# Tuning a Minibinder Against an *Arthrobacter* TY-Chap Domain Protein

The target is the TY-Chap N-terminal domain-containing protein from *Arthrobacter*.

Target sequence: MAPEGVEDPIDVVVEDTLIRLLNLLGMPMPTWLAPEGPFVETALAAQEPGRDWAEIAREIAGSLEEMTSLEYLLVIYDIGLSEYSVYGQFAINEGNFQCEVVSEQFVPADVWPINDGCLRHSGWSAPENGNPNWSMRQDKPEQAADSVLTAMRSGLGCTDPQLISLTVGRF

Starting binder, 69 residues: GPLPSKILHKFIDEIIEKLKEQSDETLKEALEIIKESEPYLDIPVYNGRLYYKIEIIKAIRDFAIEKLS

Backbone model:
Amino acid sequence: MAPEGVEDPIDVVVEDTLIRLLNLLGMPMPTWLAPEGPFVETALAAQEPGRDWAEIAREIAGSLEEMTSLEYLLVIYDIGLSEYSVYGQFAINEGNFQCEVVSEQFVPADVWPINDGCLRHSGWSAPENGNPNWSMRQDKPEQAADSVLTAMRSGLGCTDPQLISLTVGRF
Amino acid sequence: GPLPSKILHKFIDEIIEKLKEQSDETLKEALEIIKESEPYLDIPVYNGRLYYKIEIIKAIRDFAIEKLS
Repeated sequence: MAPEGVEDPIDVVVEDTLIRLLNLLGMPMPTWLAPEGPFVETALAAQEPGRDWAEIAREIAGSLEEMTSLEYLLVIYDIGLSEYSVYGQFAINEGNFQCEVVSEQFVPADVWPINDGCLRHSGWSAPENGNPNWSMRQDKPEQAADSVLTAMRSGLGCTDPQLISLTVGRF
Repeated sequence: GPLPSKILHKFIDEIIEKLKEQSDETLKEALEIIKESEPYLDIPVYNGRLYYKIEIIKAIRDFAIEKLS
């Protein structure tokens, strides 16, 4: 039994526990939890000079029109810290877009404050029960893009469009 | 790294279905395995993959406790 306050990495203990549980159940470790991580196919959206929010919205909407149920779109705002990501993301779920923006679960308030009231007032569902991020469903690519970017600008304080990058991932 | 929450939901559903097939003895063994990580299950975690691993462990624990109660 490890005593409280031992400096062992939390990752090691949690990883060992999960491996042992999956072995007990006869289940493999999912690729998206393995040390190598999930398949990430980067459709690199390099920072472009002069790009504004309207152009980013169109790029997102265009990407969503081409996106399959095996892909997801990640919109990252560069805050200059490697430990944390400020982001919005999209996946297809039952024929429409599941939109998410990052919550205090993954970005501490003293690192990057998130305006909960703004998000609630804009119609976002707060993190709960297996969904650690703010979420919203949208039917159309343009609406999904506008909703996430508005949340990132007004709710997450993402004020500089030059700091946005887009990445396509695969499940 | 951020992953869409639906992948966690789908996997937890698979785990729960698998747990429903297990004997009480297996569920007790799962709880013994979880004891080593118990101090870490409720602390703030900002890494997405670590968060998901912890959520999976907690789902197993919660199912086993309820089933055995």

Structures and outcomes alike are computed, not measured: each binding change reflects how a structure prediction model scores that variant's interface.

## Round 1: K6F

The parent is the starting design. Its K6, early in helix 1, hydrogen-bonds through its side chain to the backbone of the target's I92 and lies against the target's F171. The substitution puts a phenylalanine there.

Predicted affinity is higher, and K6F joins the parent. F6 keeps F171 and adds the target's A91 and N93. The likely reason is that a flat, nonpolar ring suits A91 and F171 better than a charged chain does, even at the cost of a hydrogen bond.

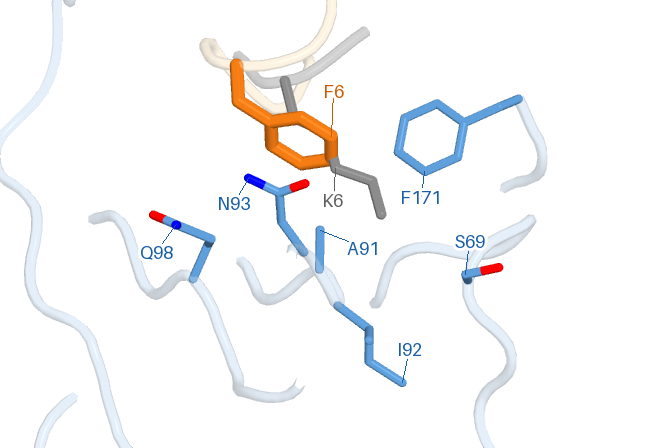
K6F in close-up, with the old side chain in gray, the new one in orange and target residues including A91, N93 and F171 in blue. These views use one predicted model apiece and draw its polar contacts as dashes; the discussion ignores those that don't recur across predictions.

## Round 2: G1P/K53M

Two substitutions arrive together. G1, at the start of the binder, has no steady contact. K53, in helix 3, forms a salt bridge with the target's E15 and touches the target's V14, L18 and L33.

The pair is superior by the score and becomes the parent. P1 now meets the target's L74 and Y87. M53 keeps the nonpolar neighbors, and the binder's R49 takes up the salt bridge with E15. L3 loses its backbone hydrogen bond to the target's Q89. Methionine probably suits the greasy patch while R49 covers the charge, but the two substitutions cannot be credited separately.

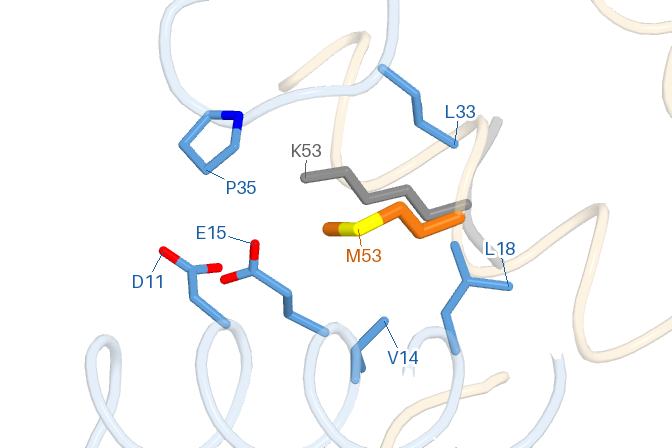
K53M in close-up, with target residues V14, E15, L18 and L33 among those drawn.

## Round 3: H9N/M53K

H9, in helix 1, hydrogen-bonds through its side chain to the backbone of the target's G130 and rests against G130 and N131. This round shortens it to asparagine and returns position 53 to lysine.

Predicted affinity is about the same, so the parent keeps H9 and M53. N9 retains the hydrogen bond but loses the packing. K53 forms salt bridges with the target's D11 and E15, while R49 gives up its own with E15. The charge gained at one position may simply offset the charge lost at the other.

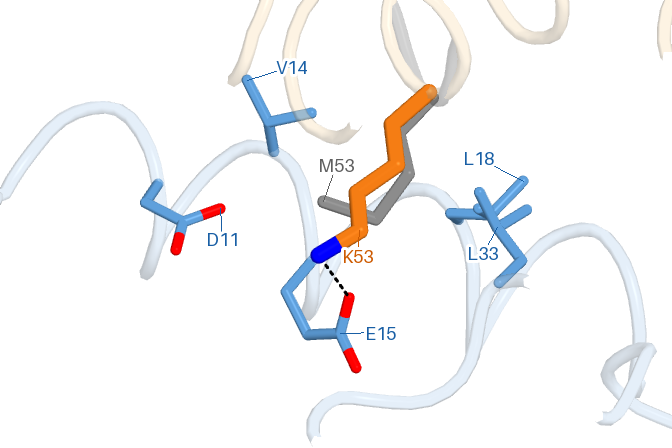
M53K in close-up, with target residues D11, V14, E15, L18 and L33.

## Round 4: G48P

G48 opens helix 3 and only grazes the target's F106. Proline replaces it.

The calculation favors the change, and P48 enters the parent. The new ring lies against F106. Elsewhere, P2 gains a backbone hydrogen bond to the target's Y72, L3 regains its own to Q89, and Y52 reaches L33. A plausible reason is that proline offers F106 a nonpolar surface that glycine lacks.

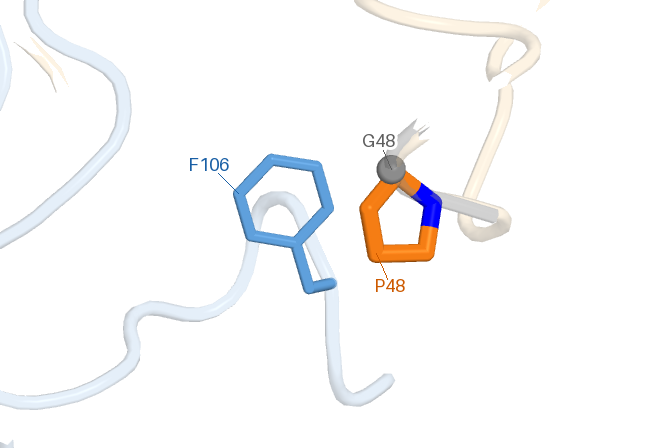
G48P in close-up beside the target's F106.

## Round 5: P2A/E55R

P2 makes that backbone hydrogen bond to Y72 and sits against the target's L74 and Y87. E55, in helix 3, has no steady contact. The round tries alanine at 2 and arginine at 55.

By the model, this variant is about as likely to bind as the parent, which stays. A2 makes backbone hydrogen bonds to Y87 and Q89 and touches F106; R55 just brushes G130. P1 leaves the target's P38 for L74, S85 and Y87, while L3 loses its backbone bond and F11 its contact with L22. Gains and losses seem to cancel.

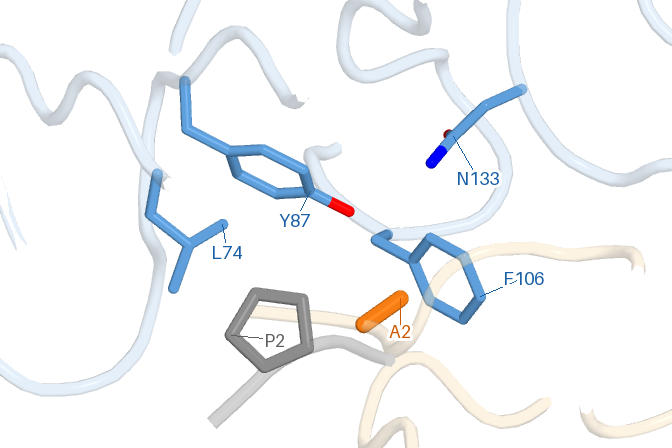
P2A in close-up, with target residues L74, Y87, F106 and N133.

## Round 6: P4F

P4, just before helix 1, nestles among the target's Y72, Q89, A91 and F171. Phenylalanine is a much larger nonpolar choice.

Predicted affinity decreases, and P4 remains in the parent. F4 actually touches more of the target, adding F90 and E100 while losing Y72. Its neighbors shift, however: P1 leaves P38, and P2 loses its backbone hydrogen bond to Y72 and its packing against L74. The larger ring may be crowding a loop that already fits.

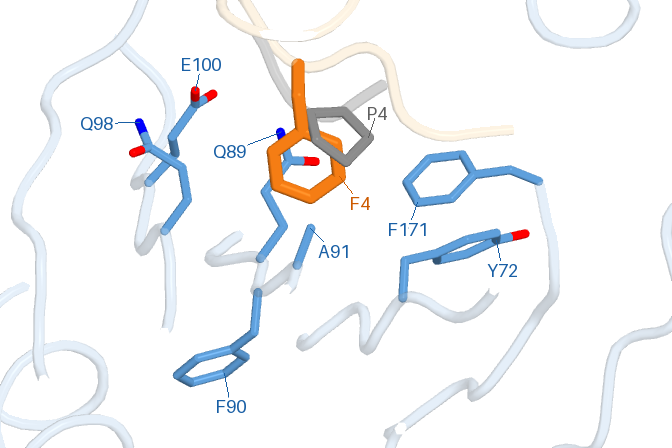
P4F in close-up, with target residues including Y72, Q89, F90, A91, E100 and F171.

## Round 7: L50V/M53F

Both positions lie in helix 3. L50 touches the target's I10, D11 and V14; M53 covers V14, E15, L18 and L33. Valine trims the first, and phenylalanine enlarges the second.

The score barely separates this variant from the parent, which is unchanged. V50 keeps only D11, while F53 holds all of M53's contacts and adds M29. S37 gains a hydrogen bond to T17, but F11 loses M27, and I57 loses L18 and L21. Bulk added at 53 may compensate for bulk removed at 50.

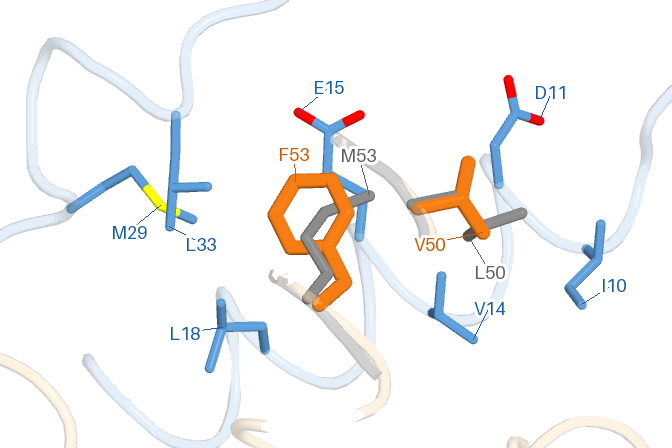
L50V and M53F in close-up, with target residues including I10, D11, V14, L18, M29 and L33.

## Round 8: A30M

A30, in helix 2, lightly touches the target's L21 and L24. Methionine extends the side chain.

Predicted affinity is essentially level, and A30 stays. M30 sits firmly against L21, L24 and L25, and S37 gains a hydrogen bond to T17. In exchange, K18 loses L25 and T26 loses L24. The longer side chain perhaps takes over surface its neighbors already covered.

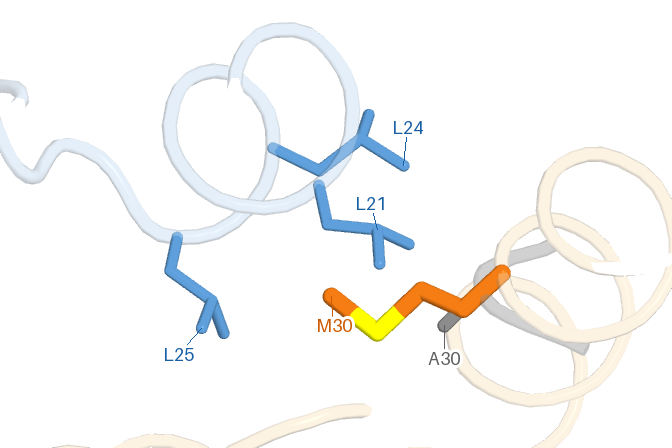
A30M in close-up, with target residues L21, L24 and L25.

## Round 9: F11Y

F11, in helix 1, lies against the target's L22, M27, P30 and W32. Tyrosine keeps the ring and adds a hydroxyl.

The calculation neither favors nor disfavors the swap, so F11 is kept. Y11 forms a side-chain hydrogen bond to the backbone of the target's P28 and still meets P30 and W32, but loses L22 and M27. One polar contact appears to pay for two nonpolar ones.

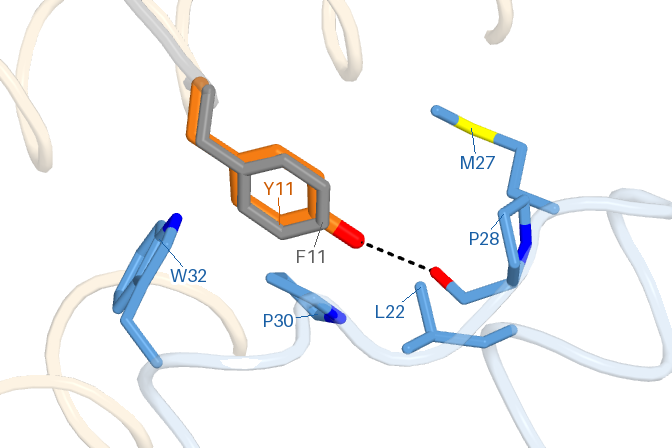
F11Y in close-up, with target residues L22, M27, P28, P30 and W32.

## Round 10: Q22A

Q22, in the loop after helix 1, touches only the target's L25. Alanine removes most of its side chain.

Predicted affinity hardly moves, and the parent keeps Q22. A22 has no steady contact, and K18 also lets go of L25. This edge contact probably contributes little.

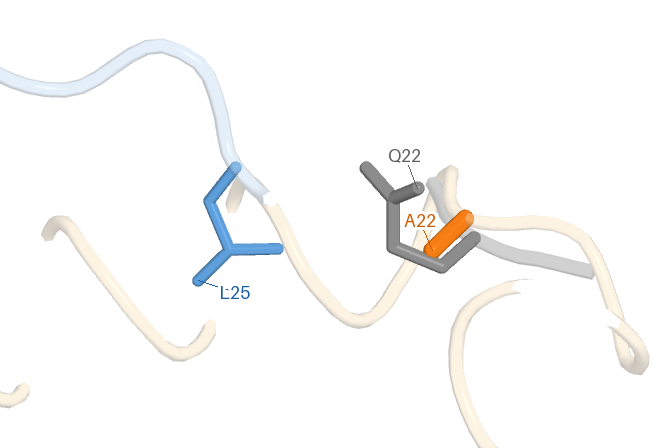
Q22A in close-up near the target's L25.

## Round 11: L19I

L19, near the end of helix 1, also meets just L25 on the target. Isoleucine has the same size and greasiness but a different shape.

The variant scores on a par with the parent, which retains L19. I19 makes no steady contact, so packing here, too, seems to matter little to the prediction.

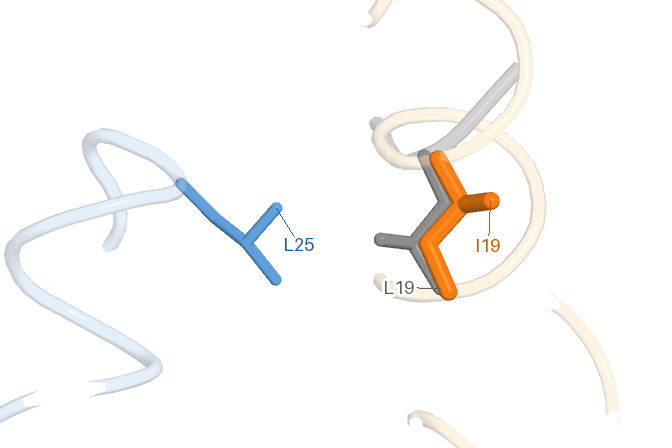
L19I in close-up near the target's L25.

## Round 12: K10E

K10, in helix 1, hydrogen-bonds to the target's N93. Glutamate reverses the charge.

By the model, binding is about equally likely, and K10 remains. E10 merely skims N93, and F11 loses L22. The contacts alone do not explain why these losses go unpunished; the hydrogen bond may be worth little at this site.

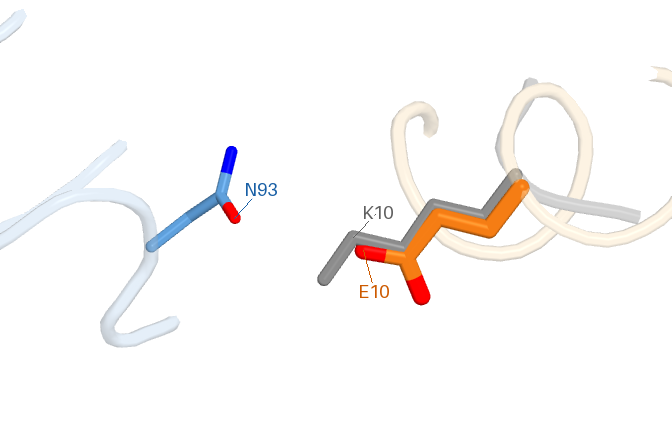
K10E in close-up beside the target's N93.

## Round 13: K18R

K18, in helix 1, rests against the target's L25 and M27. Arginine keeps the positive charge and can form more hydrogen bonds.

Predicted affinity shows no clear change, and the parent stands. R18 keeps both neighbors and adds side-chain hydrogen bonds to the backbone of L25 and G26. Those extra bonds evidently count for little in the score, perhaps because they replace bonds to water.

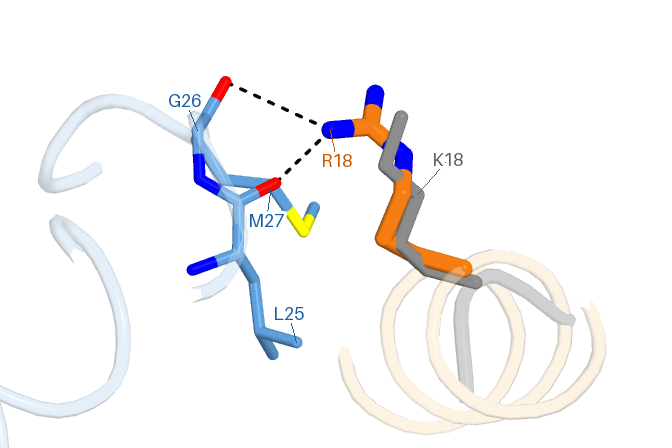
K18R in close-up, with target residues L25, G26 and M27.

## Round 14: L3Q

L3, in the first loop, sits against the target's W32 and makes a backbone hydrogen bond to Q89. Glutamine is similar in length but polar.

The variant is less likely to bind, by the model, so L3 stays. Q3 keeps W32 and the backbone bond and even adds Y72; S5 gains P132, while R49 loses its hydrogen bond to the backbone of A34. A polar side chain is probably a poor match for the aromatic surface of W32.

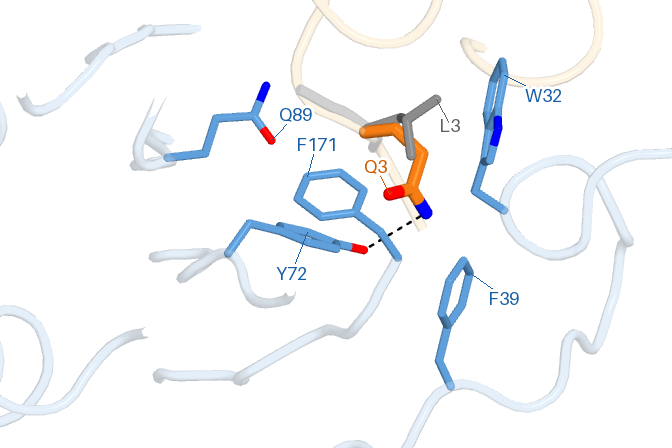
L3Q in close-up, with target residues including W32, Y72, Q89 and F171.

## Round 15: F6K

F6 lies against the target's A91 and N93 in the current parent. This substitution restores lysine, now with the other accepted changes in place.

Predicted affinity falls sharply, and F6 is retained. K6 recovers its hydrogen bond to the backbone of I92 but loses A91. P2 drops its backbone bond to Y72, and K10 its bond to N93. As in the first round, the aromatic ring appears to be worth more than the lysine's hydrogen bond.

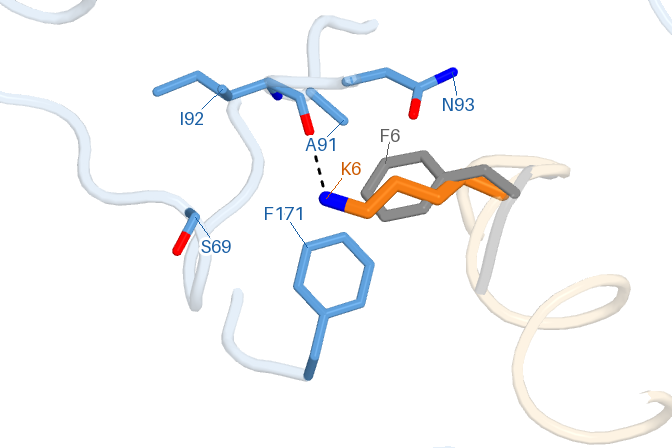
F6K in close-up, with target residues including A91, I92, N93 and F171.

## Round 16: I65K

I65, late in helix 3, has no steady contact with the target. Lysine makes it charged.

The outcome is about even, and I65 remains. K65 touches nothing on the target either, which fits the lack of effect.

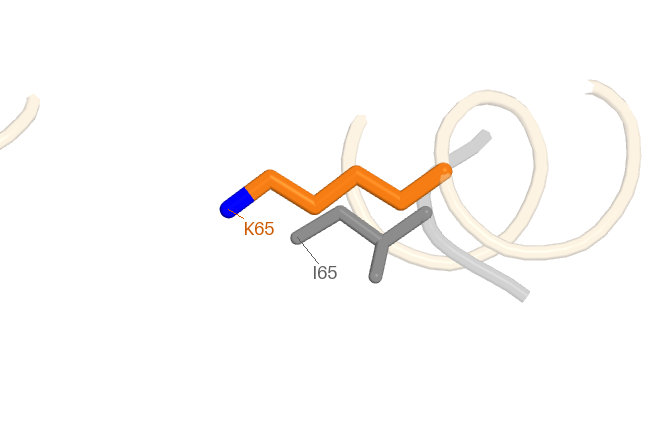
I65K in close-up, with no target residue near enough to be drawn.

## Round 17: F6I/M53R

F6 meets A91 and N93; M53 spans V14, E15, L18 and L33. Isoleucine replaces the ring, and arginine brings charge to helix 3.

The pair is inferior by the score, and neither is adopted. I6 keeps only N93. R53 hydrogen-bonds to the backbone of L33, but R49 loses both its own bond there and its salt bridge with E15. Losing the ring and crowding two positive charges together could each contribute; the pair does not say which dominates.

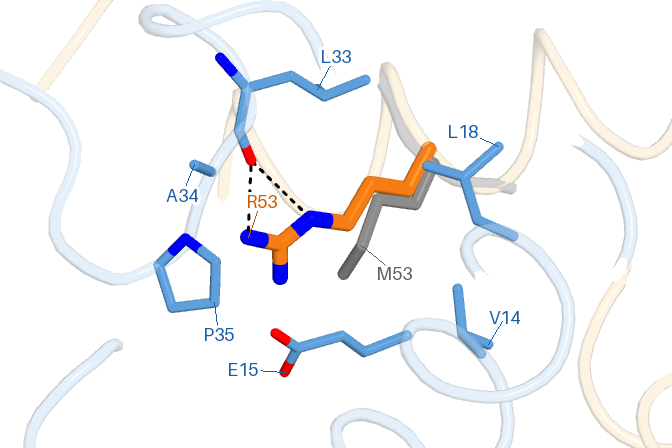
M53R in close-up, with target residues including V14, E15, L18, L33 and A34.

## Round 18: L3F/A30M

L3 rests against W32 with its backbone bonded to Q89, and A30 skims L21 and L24. The round combines phenylalanine at 3 with methionine at 30.

The calculation disfavors the combination, and the parent holds. F3 keeps W32 and the backbone bond and adds P38, Y72 and F171; M30 again covers L21, L24 and L25. Yet P1 loses P38, and P4 loses Q89. Since A30M alone was neutral, suspicion falls on L3F, perhaps because its bulk disturbs the neighboring prolines.

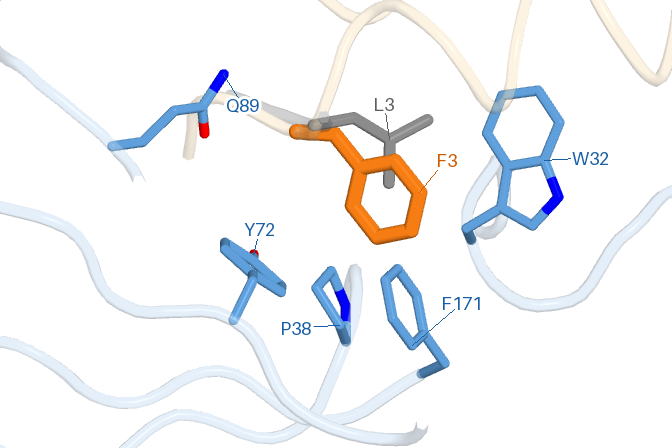
L3F in close-up, with target residues W32, P38, Y72, Q89 and F171.

## The design that emerges

The best design is the parent set in round 4, carrying G1P, K6F, G48P and K53M. Its predicted affinity is far higher than the starting design's.

Final binder: PPLPSFILHKFIDEIIEKLKEQSDETLKEALEIIKESEPYLDIPVYNPRLYYMIEIIKAIRDFAIEKLS

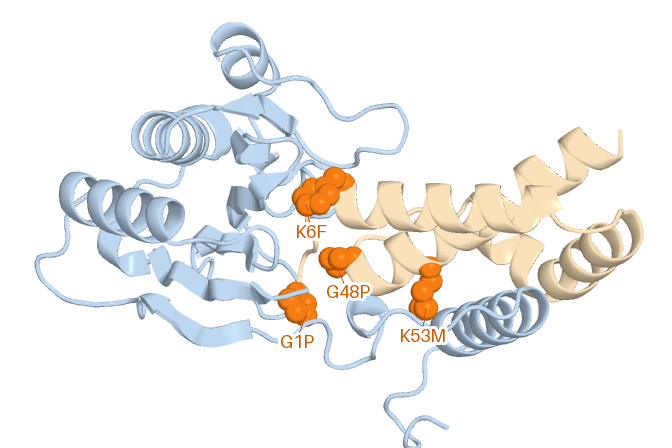
The whole final complex, with the target in pale blue, the binder in pale orange and the side chains that differ from the start as orange spheres.

## What this target wants from a binder

The predictions favor an aromatic residue at position 6, against the target's A91 and N93. Lysine is clearly worse there, and isoleucine fared poorly too, though only alongside M53R.

In the loop before helix 1, they favor compact, nonpolar side chains: leucine at 3, facing W32, and proline at 4, among Y72, Q89, A91 and F171. Polarity at 3 and extra bulk at 4 are best avoided; bulk at 3 is also suspect. More contacts did not rescue these variants.

At the start of helix 3, proline at 48 is favored against F106. Position 53 faces both nonpolar V14, L18 and L33 and acidic E15. Methionine works there with R49 nearby, but lysine and phenylalanine scored similarly in paired changes, so the preference is loose. Proline at 1 is promising but was never isolated.

Single changes at 10, 11, 18, 19, 22, 30 and 65 leave the prediction about the same, making these positions better places to adjust other properties than to seek affinity.